# Designing a nanobody against a helix-turn-helix domain-containing protein

A small folded protein poses an awkward chemical problem, because nonpolar side chains, charges and backbone polar groups lie close together on its surface. A binder must cover the nonpolar parts without stranding polar groups away from water. Here the target was a helix-turn-helix domain-containing protein, the site spanned helices, loops and strands, and the binder was a nanobody. All structures and binding outcomes were computational predictions, and none was measured.

Target sequence: MPAQQKETEHPGLAQVQFLTVAEVATLMRVSKMTVYRLVHSGEMPAVRVGKSFRVPEKAVHAYLENAYYDAG

Starting nanobody: QVQLVESGGGLVQAGGSLRLSCAASGRTSSITGMAWFRQAPGKEREFVAAVFKQGVTLYADSVKGRFTISRDNAKNTVFLQMNSLKPEDTAVYYCAAGVNGRDVTYEDYYDYWGQGTQVTVSS

Folding the sequences together gives this model.
């Protein structure tokens, strides 16, 4: 039986700009599948809102600075 | 294969400060994020703050502006500076470390847990 994932309001995360997976993919110039992979591997932190993920904007910029800039 | 050891808990008056430490040892290269959770008597364990490999931090709304999470990259040690403490902050504080991602505010993300350190804030 598939587990029912309850949509839950998070405990309130202060002053964090979040991006959707689509917005992250656009910003990084990669597919949404790549973003999902980074989230699932733990390389990209995320918070679940309903059935979707939100990624802190700062995490995307940090990732780009440290791992992605060489690829252009 | 990762061990977490918390320290720095204790008894403090309201308005006071404490600094918690969490030292990670073992196979720490796989850790993608570290966090503090807390559990007050009779309540569910709740997220407090997290810091990730990229230096990104997240805070629960209830502690924003009073608590600061930080990380000593060289020592795989995470700190929680707790200022302006209130009796409502009384809890056992747990350090946690995760190696995969999903929702970083859920305890299921974290694979390794410390034993907890008691923080008691008296009125």
């Amino acid at each position: 039986m598939p587990a029912q994932q309850k949509e839950t309001e998070h405990p309130g995360l202060a002053q964090v700009q979040f991006l959707t997976v689509a917005e992250v993919a656009t910003l990084m110039r990669v597919s949404k599948m790549t973003v999902y992979r980074l989230v699932h591997s733990g390389e990209m932190p995320a918070v679940r809102v309903g059935k979707s993920f939100r990624v802190p904007e700062k995490a995307v910029h940090a990732y780009l600075e440290n791992a992605y800039y060489d690829a252009g | 294969q990762v061990q977490l050891v918390e320290s720095g808990g204790g008894l403090v008056q309201a308005g006071g400060s404490l600094r918690l430490s969490c030292a990670a040892s073992g196979r720490t290269s796989s850790i993608t994020g570290m966090a503090w959770f807390r559990q007050a008597p009779g309540k569910e364990r709740e997220f407090v703050a997290a810091v990730f490999k990229q230096g990104v931090t997240l805070y629960a709304d209830s502690v924003k502006g009073r608590f600061t999470i930080s990380r000593d990259n060289a020592k795989n040690t995470v700190f929680l500076q707790m200022n302006s403490l209130k009796p409502e902050d009384t809890a056992v504080y747990y350090c946690a470390a995760g190696v995969n991602g999903r929702d970083v505010t859920y305890e299921d993300y974290y694979d390794y847990w410390g034993q907890g350190t008691q923080v008691t804030v008296s009125s």

Residues are numbered sequentially along each chain, without an antibody numbering scheme. In each round, a script made replacements in the running best nanobody, and the variant was compared with that parent. The starting design had no reliable modelled position on the target.

## CDR3 and CDR2 around the target's 39–46 segment

Round 1 made p.Asp103Tyr in CDR3, where the aspartate had no assignable contacts. The replacement was predicted to be harmful, and the starting design remained the running best. The variant could not be placed reliably either, so contacts offered no explanation.

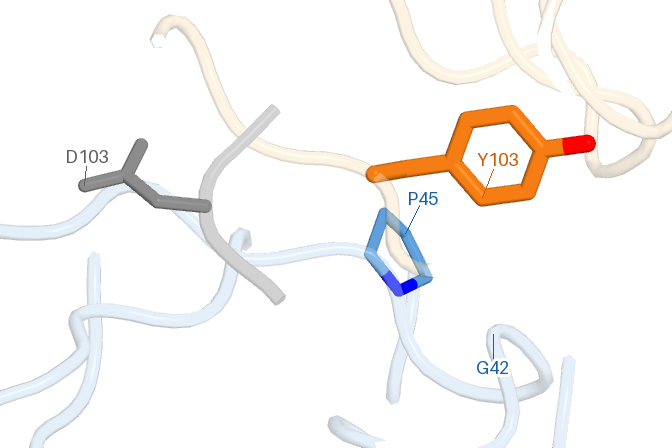
The p.Asp103Tyr site is shown with target Gly42 and Pro45, with the old side chain gray, the new one orange and target residues blue, as in all close-ups. These views use one predicted model apiece and draw its polar contacts as dashes; the text counts only contacts that most of the models share.

Round 2 changed the neighbouring residue, also without defined contacts, through p.Arg102Gly. This gave a better predicted binder, which became the running best. The nanobody now had a credible position, with Gly102 just brushing target Val39, Ala46 and Phe53. Removing a long, charged side chain may have let CDR3 approach more closely.

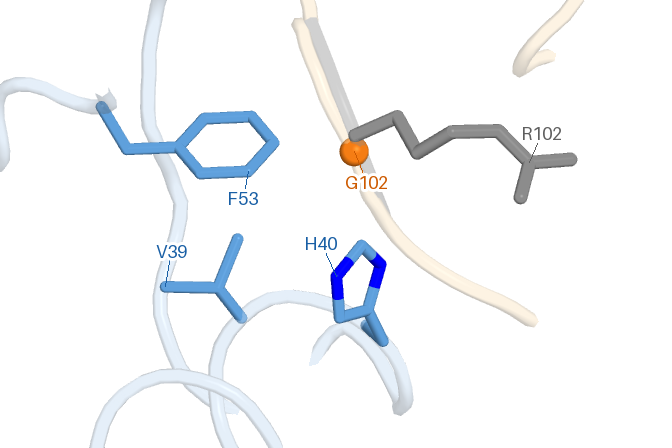
The p.Arg102Gly replacement appears with target Val39, His40 and Phe53.

In round 3, p.Phe52His altered a CDR2 ring that rested on target Pro45. It was predicted to be damaging and was dropped. The binding mode became uncertain, so in this background the more polar ring was apparently insufficient to hold the nanobody in place.

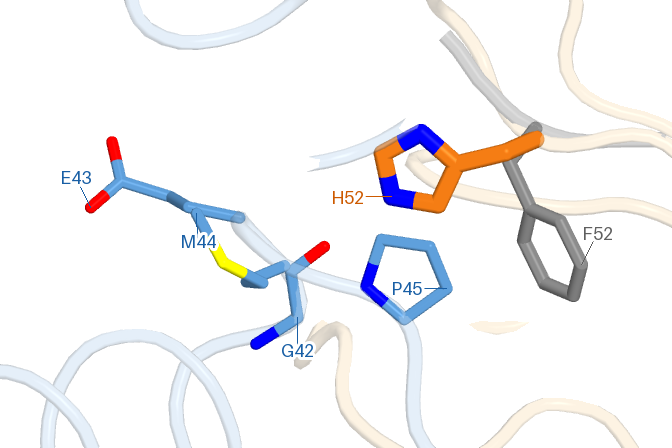
Target residues Gly42 to Pro45 are drawn beside p.Phe52His.

Round 4 combined p.Gly101Asn + p.Thr105Arg in CDR3. Gly101 had made a backbone-to-backbone hydrogen bond with target His40, while Thr105 lay against target Leu13. The pair was predicted to be very harmful and was discarded. No dependable complex remained. Crowding near His40 or a charge beside Leu13 could have been responsible, but the effects were not separated.

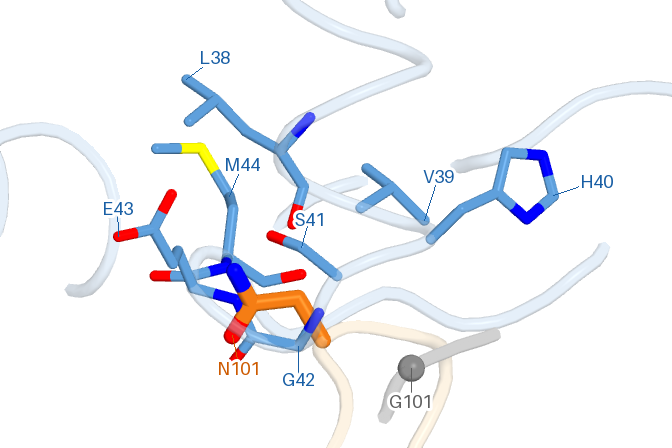
The p.Gly101Asn replacement is shown beside target residues Leu38 to Met44.

## CDR2 at the target's 58–66 helix and Pro45

Round 5 introduced p.Gln54Leu at a CDR2 position touching target Ala62. The change was predicted to be advantageous and joined Gly102 in the running best. Leucine reached target Tyr63 and Asn66 as well as Ala62. A hydrocarbon side chain probably suited the methyl group and aromatic ring on this helix face better than an amide did.

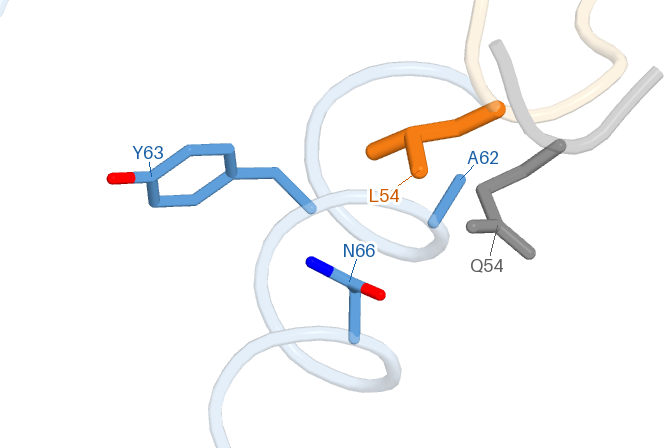
Target Ala62, Tyr63 and Asn66 accompany p.Gln54Leu.

Round 6 paired p.Leu54Ile + p.Gly101Ser, altering both that helix contact and the residue bonded to the backbone of target His40. The variant was a poorer predicted binder and was set aside. Ile54 lay against target Pro45 and Ala59 instead of leucine's partners, while Ser101 touched and hydrogen-bonded to His40 without the earlier backbone pairing. Either rearrangement might have carried the cost.

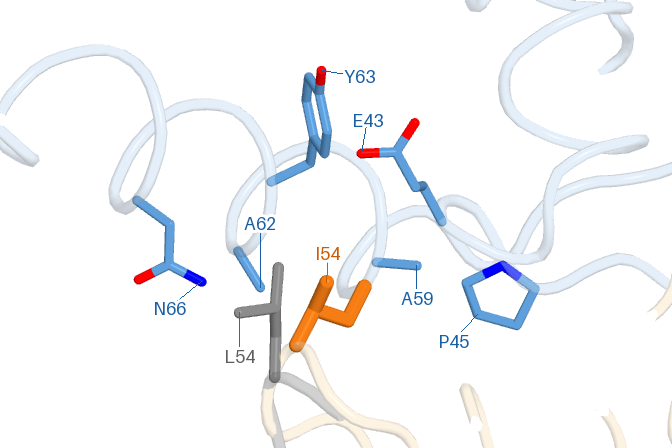
The p.Leu54Ile replacement is drawn with target residues including Pro45, Ala59, Ala62 and Tyr63.

Round 7 returned to the ring on target Pro45 with p.Phe52Thr. Predicted to be severely damaging, it was not kept. The model could no longer settle on a binding mode, perhaps because a short, branched side chain could not cover the proline as a flat ring did.

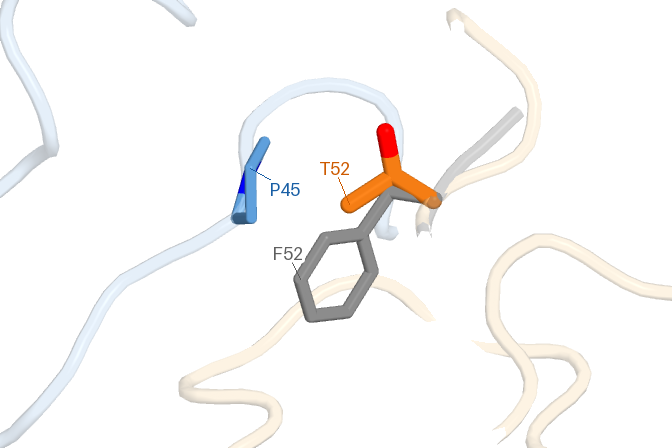
Target Pro45 is shown next to p.Phe52Thr.

In round 8, p.Leu54Asn replaced the side chain spanning target Ala62, Tyr63 and Asn66. The result was a much poorer predicted binder, so leucine stayed. The variant had no reliable placement. Asparagine resembles leucine in shape but is polar, and together with the earlier glutamine it suggested that this patch preferred hydrocarbon.

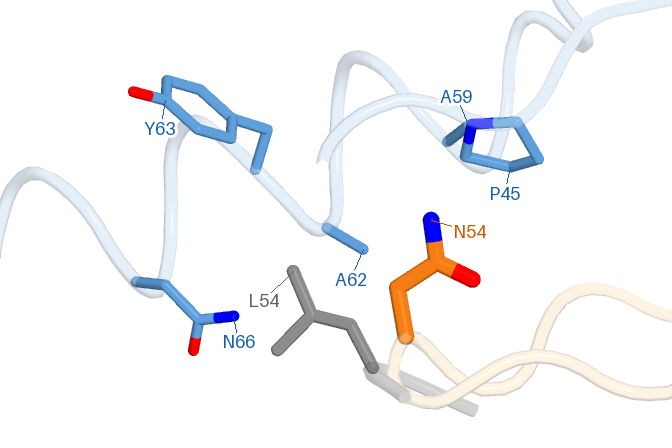
The p.Leu54Asn site appears with target Pro45, Ala59, Ala62, Tyr63 and Asn66.

## CDR3 along the target's 46–48 segment, and the flanking CDR2 contacts

Round 9 repeated p.Asp103Tyr, now that the aspartate lay against target Val47 and Arg48 and hydrogen-bonded to the Arg48 backbone. It was again predicted to be harmful, and Asp103 was retained. Tyrosine touched target Arg48 and Phe53 but lost the hydrogen bond. Aromatic packing apparently did not compensate for a short polar group that could satisfy the strand's backbone.

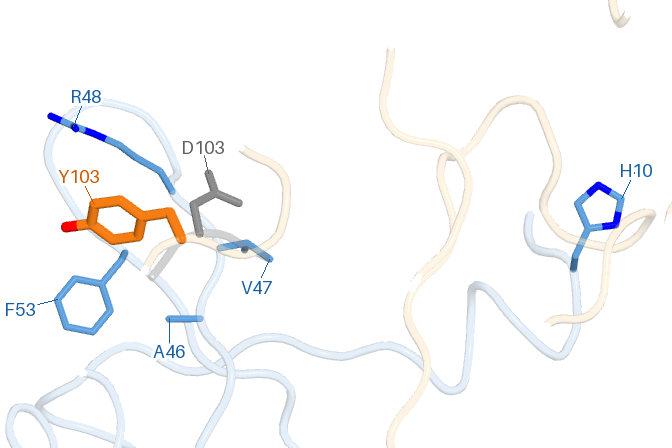
The p.Asp103Tyr replacement is shown with target residues including Val47, Arg48 and Phe53.

Round 10 made p.Leu54Ile + p.Gly102Pro. Leu54 had covered target Ala62, Tyr63 and Asn66, and Gly102 by now paired its backbone with that of target Val39. The combination was predicted to be tolerated, with essentially no change, and the running best stood. Ile54 contacted target Pro45, Ala59 and Ala62. Pro102, which has no amide hydrogen to donate, lost the Val39 bond but lay against target His40 and Phe53. Elsewhere, binder Thr32 bonded to the backbone of target Gly42, and binder Val56 met target Pro56. Gains and losses may have balanced.

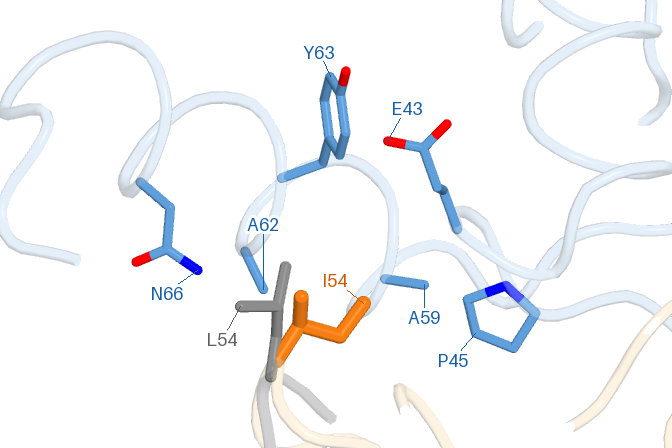
Target residues including Pro45, Ala59, Ala62 and Tyr63 surround p.Leu54Ile.

With p.Asp103Leu, round 11 again changed the residue that touched target Val47 and bonded to the Arg48 backbone. This was a poorer predicted binder and was not carried forward. Its position on the target was uncertain. Leucine's side chain cannot form hydrogen bonds, which supported the inference that aspartate's polar contact mattered.

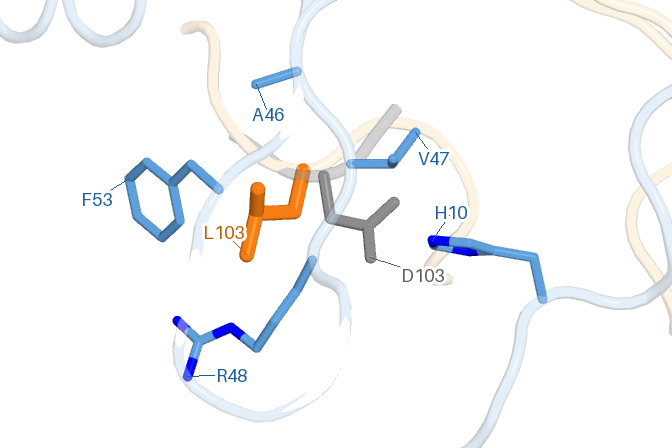
The p.Asp103Leu site is drawn with target His10, Ala46, Val47, Arg48 and Phe53.

Round 12 combined p.Tyr59Trp + p.Val104Pro. Tyr59 in CDR2 had a backbone hydrogen bond with the backbone of target Ala14. Val104 in CDR3 had a similar bond with target Ala46 and also rested on Pro45. The pair was predicted to be damaging and was dropped. Trp59 preserved its bond, but Pro104 only grazed Ala46. Binder Tyr106 gained contact with target Arg48, and binder Asp108 formed a salt bridge to it. The lost backbone pairing was a plausible cause, although neither replacement was tested alone.

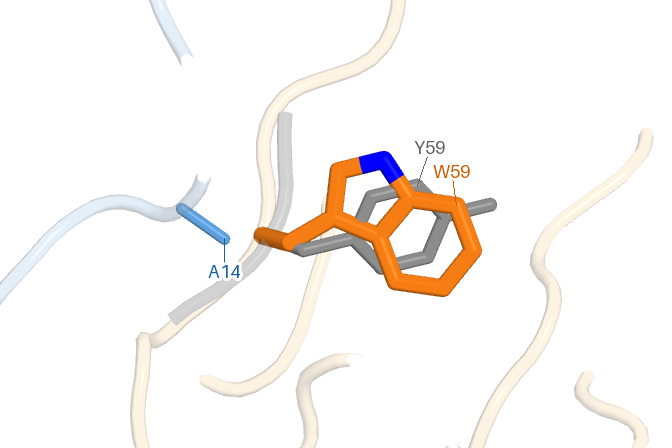
Target Ala14 is shown beside p.Tyr59Trp.

Round 13 applied p.Val56Leu to a CDR2 residue lying against target Lys58 and Ala59. The replacement was predicted to be harmful, so valine remained. Leucine kept Ala59 but exchanged Lys58 for target Pro45 and Pro56, and binder Asp61 newly touched target Ala14. The longer side chain may have shifted the loop, though the contacts gave no clear reason for the decline.

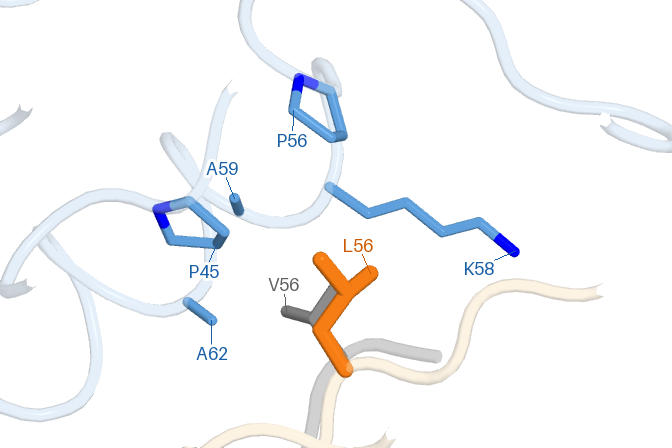
The p.Val56Leu replacement appears with target Pro45, Pro56, Lys58, Ala59 and Ala62.

## The binder's loops around target residues 39–46

Round 14 repeated p.Phe52His at the ring on target Pro45, this time with Leu54 present. It produced a far better predicted binder and became the running best. Histidine kept the Pro45 contact, added target Met44 and hydrogen-bonded to the backbone of target Gly42. Binder Lys53 gained packing and a salt bridge with target Glu43, and binder Val56 reached target Pro56, although Leu54 left target Asn66.

The imidazole ring seemed to meet two needs, covering nonpolar surface while satisfying a backbone polar group. Only position 54 distinguished this variant from that of round 3, so leucine may have steadied CDR2 enough for histidine to make its bond.

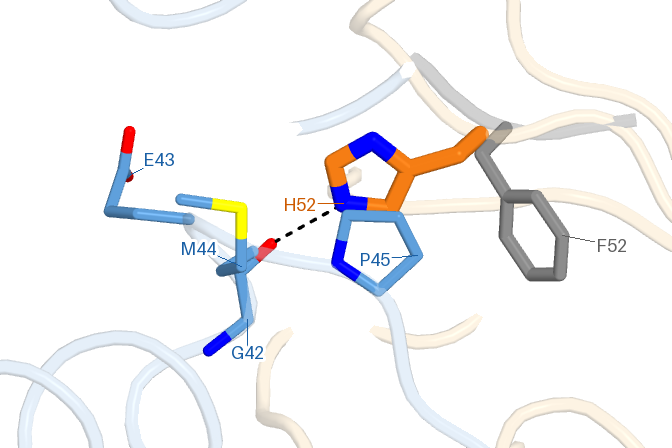
Target Gly42, Glu43, Met44 and Pro45 are drawn with p.Phe52His.

In round 15, p.Gly102Ser added a side chain to the residue paired with the backbone of target Val39. It was predicted to be damaging, and glycine was kept. Serine preserved the bond and touched target Phe53, while binder Lys64 met target Leu13. However, His52 lost target Met44, so a small change in CDR3 may have disturbed the seating of CDR2.

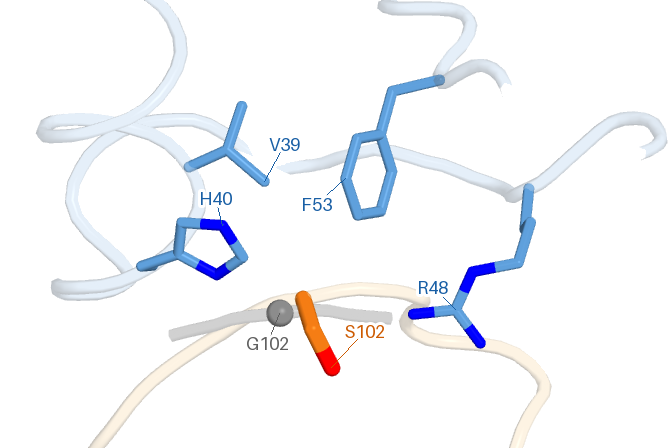
The p.Gly102Ser site is shown with target Val39, His40, Arg48 and Phe53.

Round 16 made p.His52Ala, removing the ring that bonded to target Gly42 and covered Met44 and Pro45. This was predicted to be strongly harmful, and histidine stayed. Alanine retained only Pro45, and binder Lys53 lost both its packing and its salt bridge with target Glu43. New contacts from binder Leu54 to target Asn66 and from binder Val56 to target Pro45 did not compensate. His52 therefore probably helped position its neighbour as well as making its own contacts.

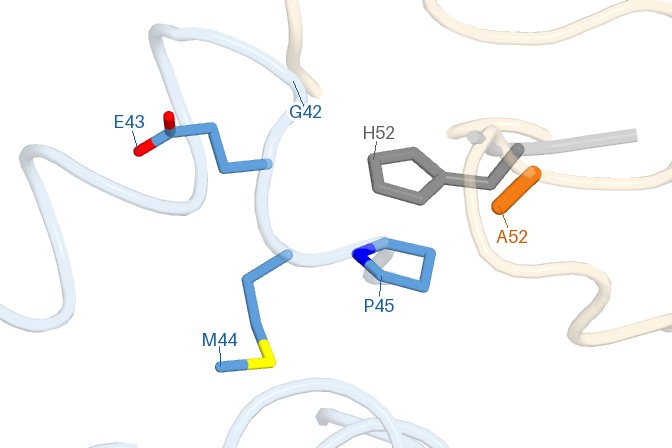
Target residues Gly42 to Pro45 accompany p.His52Ala.

Round 17 combined p.Val104Lys + p.Tyr106Ser. Val104 had rested on target Pro45 and paired with the Ala46 backbone, whereas Tyr106 had no consistent target contact. The variant was a much poorer predicted binder and was discarded. Lys104 kept both interactions and Ser106 made no lasting contact, but His52 lost target Met44. These modest differences did not explain so large a decline.

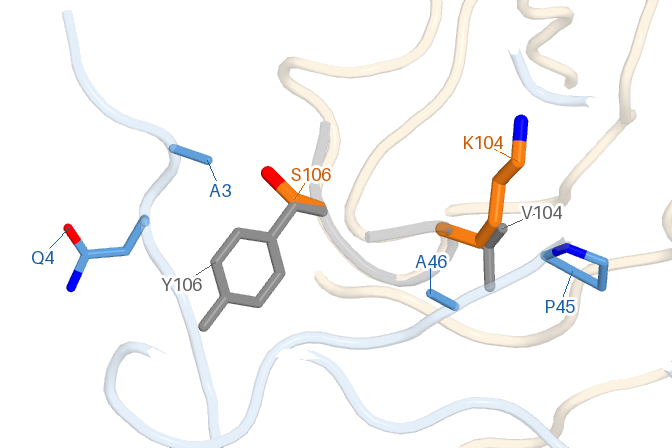
The p.Val104Lys + p.Tyr106Ser replacements appear with target Ala3, Gln4, Pro45 and Ala46.

Round 18 used p.Gly101Asp alone at the residue paired with the backbone of target His40. It was predicted to be severely damaging and was not adopted. No reliable complex was found. Since the variants carrying asparagine or serine here had also declined, the close approach to the helix end probably left little room for a side chain, or required a backbone shape suited to glycine.

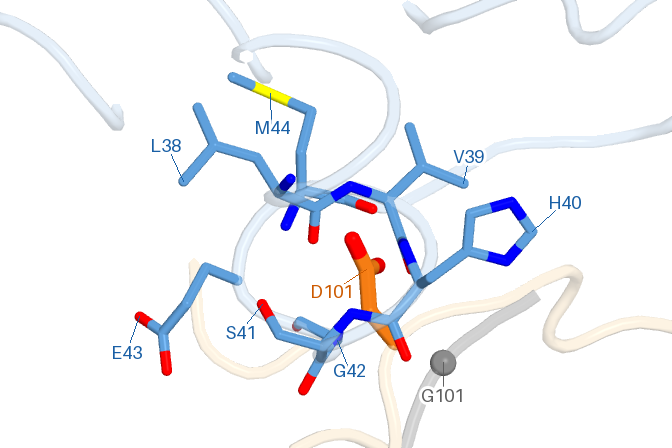
Target residues Leu38 to Met44 are shown around p.Gly101Asp.

Round 19 made p.Met34Thr + p.Asn100Gly. Met34 in CDR1 had no persistent target contact, and Asn100 in CDR3 only skimmed target His40, Ser41 and Gly42. The pair was predicted to be helpful and became the running best. Thr34 stayed clear of the target and Gly100 made the same faint contacts, so the interface did not explain the gain. An effect on loop shape was possible, but neither replacement could be credited alone.

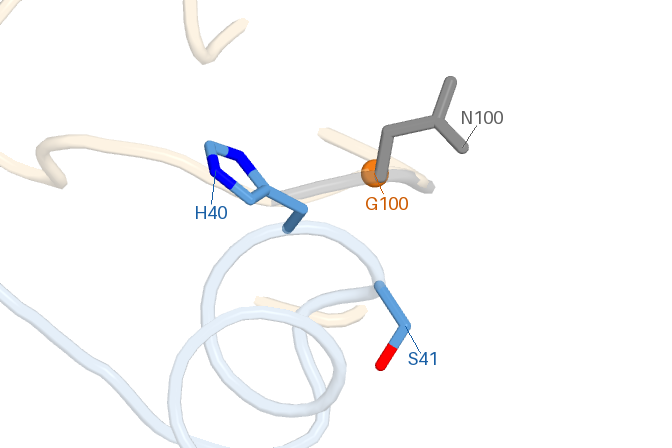
The p.Asn100Gly replacement is drawn with target His40 and Ser41.

## The assembled interface

The round 19 design was the best overall, carrying p.Met34Thr + p.Phe52His + p.Gln54Leu + p.Asn100Gly + p.Arg102Gly. It was a far better predicted binder than the starting nanobody, and its interface was modelled with confidence.

Final nanobody: QVQLVESGGGLVQAGGSLRLSCAASGRTSSITGTAWFRQAPGKEREFVAAVHKLGVTLYADSVKGRFTISRDNAKNTVFLQMNSLKPEDTAVYYCAAGVGGGDVTYEDYYDYWGQGTQVTVSS

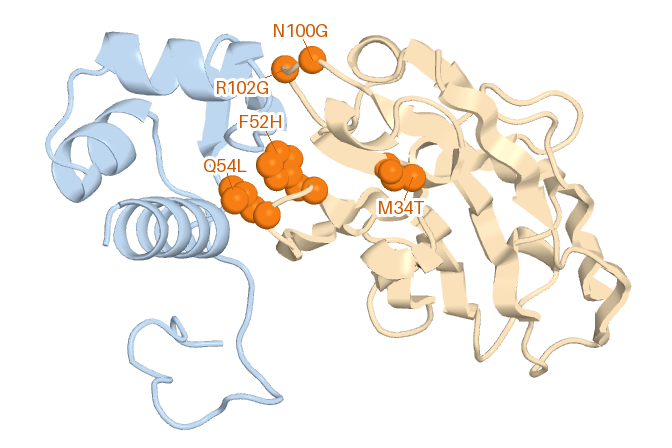
The whole final complex shows the target in pale blue and the binder in pale orange, with side chains that differ from the start as orange spheres.

The predictions favored a binder that paired CDR3 closely with the target's backbone. Gly101 and Gly102 bonded to target His40 and Val39, the short polar Asp103 bonded to the Arg48 backbone, and Val104 paired with Ala46 while covering Pro45. At the margins, binder Tyr106 lay on target Arg48 and binder Thr32 on target Gly42.

In CDR2, they favored a hydrogen-bonding ring supported by nonpolar packing. His52 covered target Met44 and Pro45 and bonded to Gly42, beside the salt bridge from binder Lys53 to target Glu43. Histidine was advantageous only once Leu54 was present, and that leucine finally rested on target Ala59, Ala62 and Tyr63. The compact binder Val56 met target Pro56, Lys58 and Ala59, while binder Leu58, which was never varied, covered target Val16 and Phe18.

The predictions disfavored small side chains at binder position 52, polar amides at 54, the longer leucine at 56, aspartate at 101, arginine or serine at 102, and leucine or tyrosine at 103. Paired replacements also counselled caution with other side chains at 101 and with proline or lysine at 104. Overall, they favored preserving the hydrogen bonds to the target's backbone and fitting nonpolar side chains around them.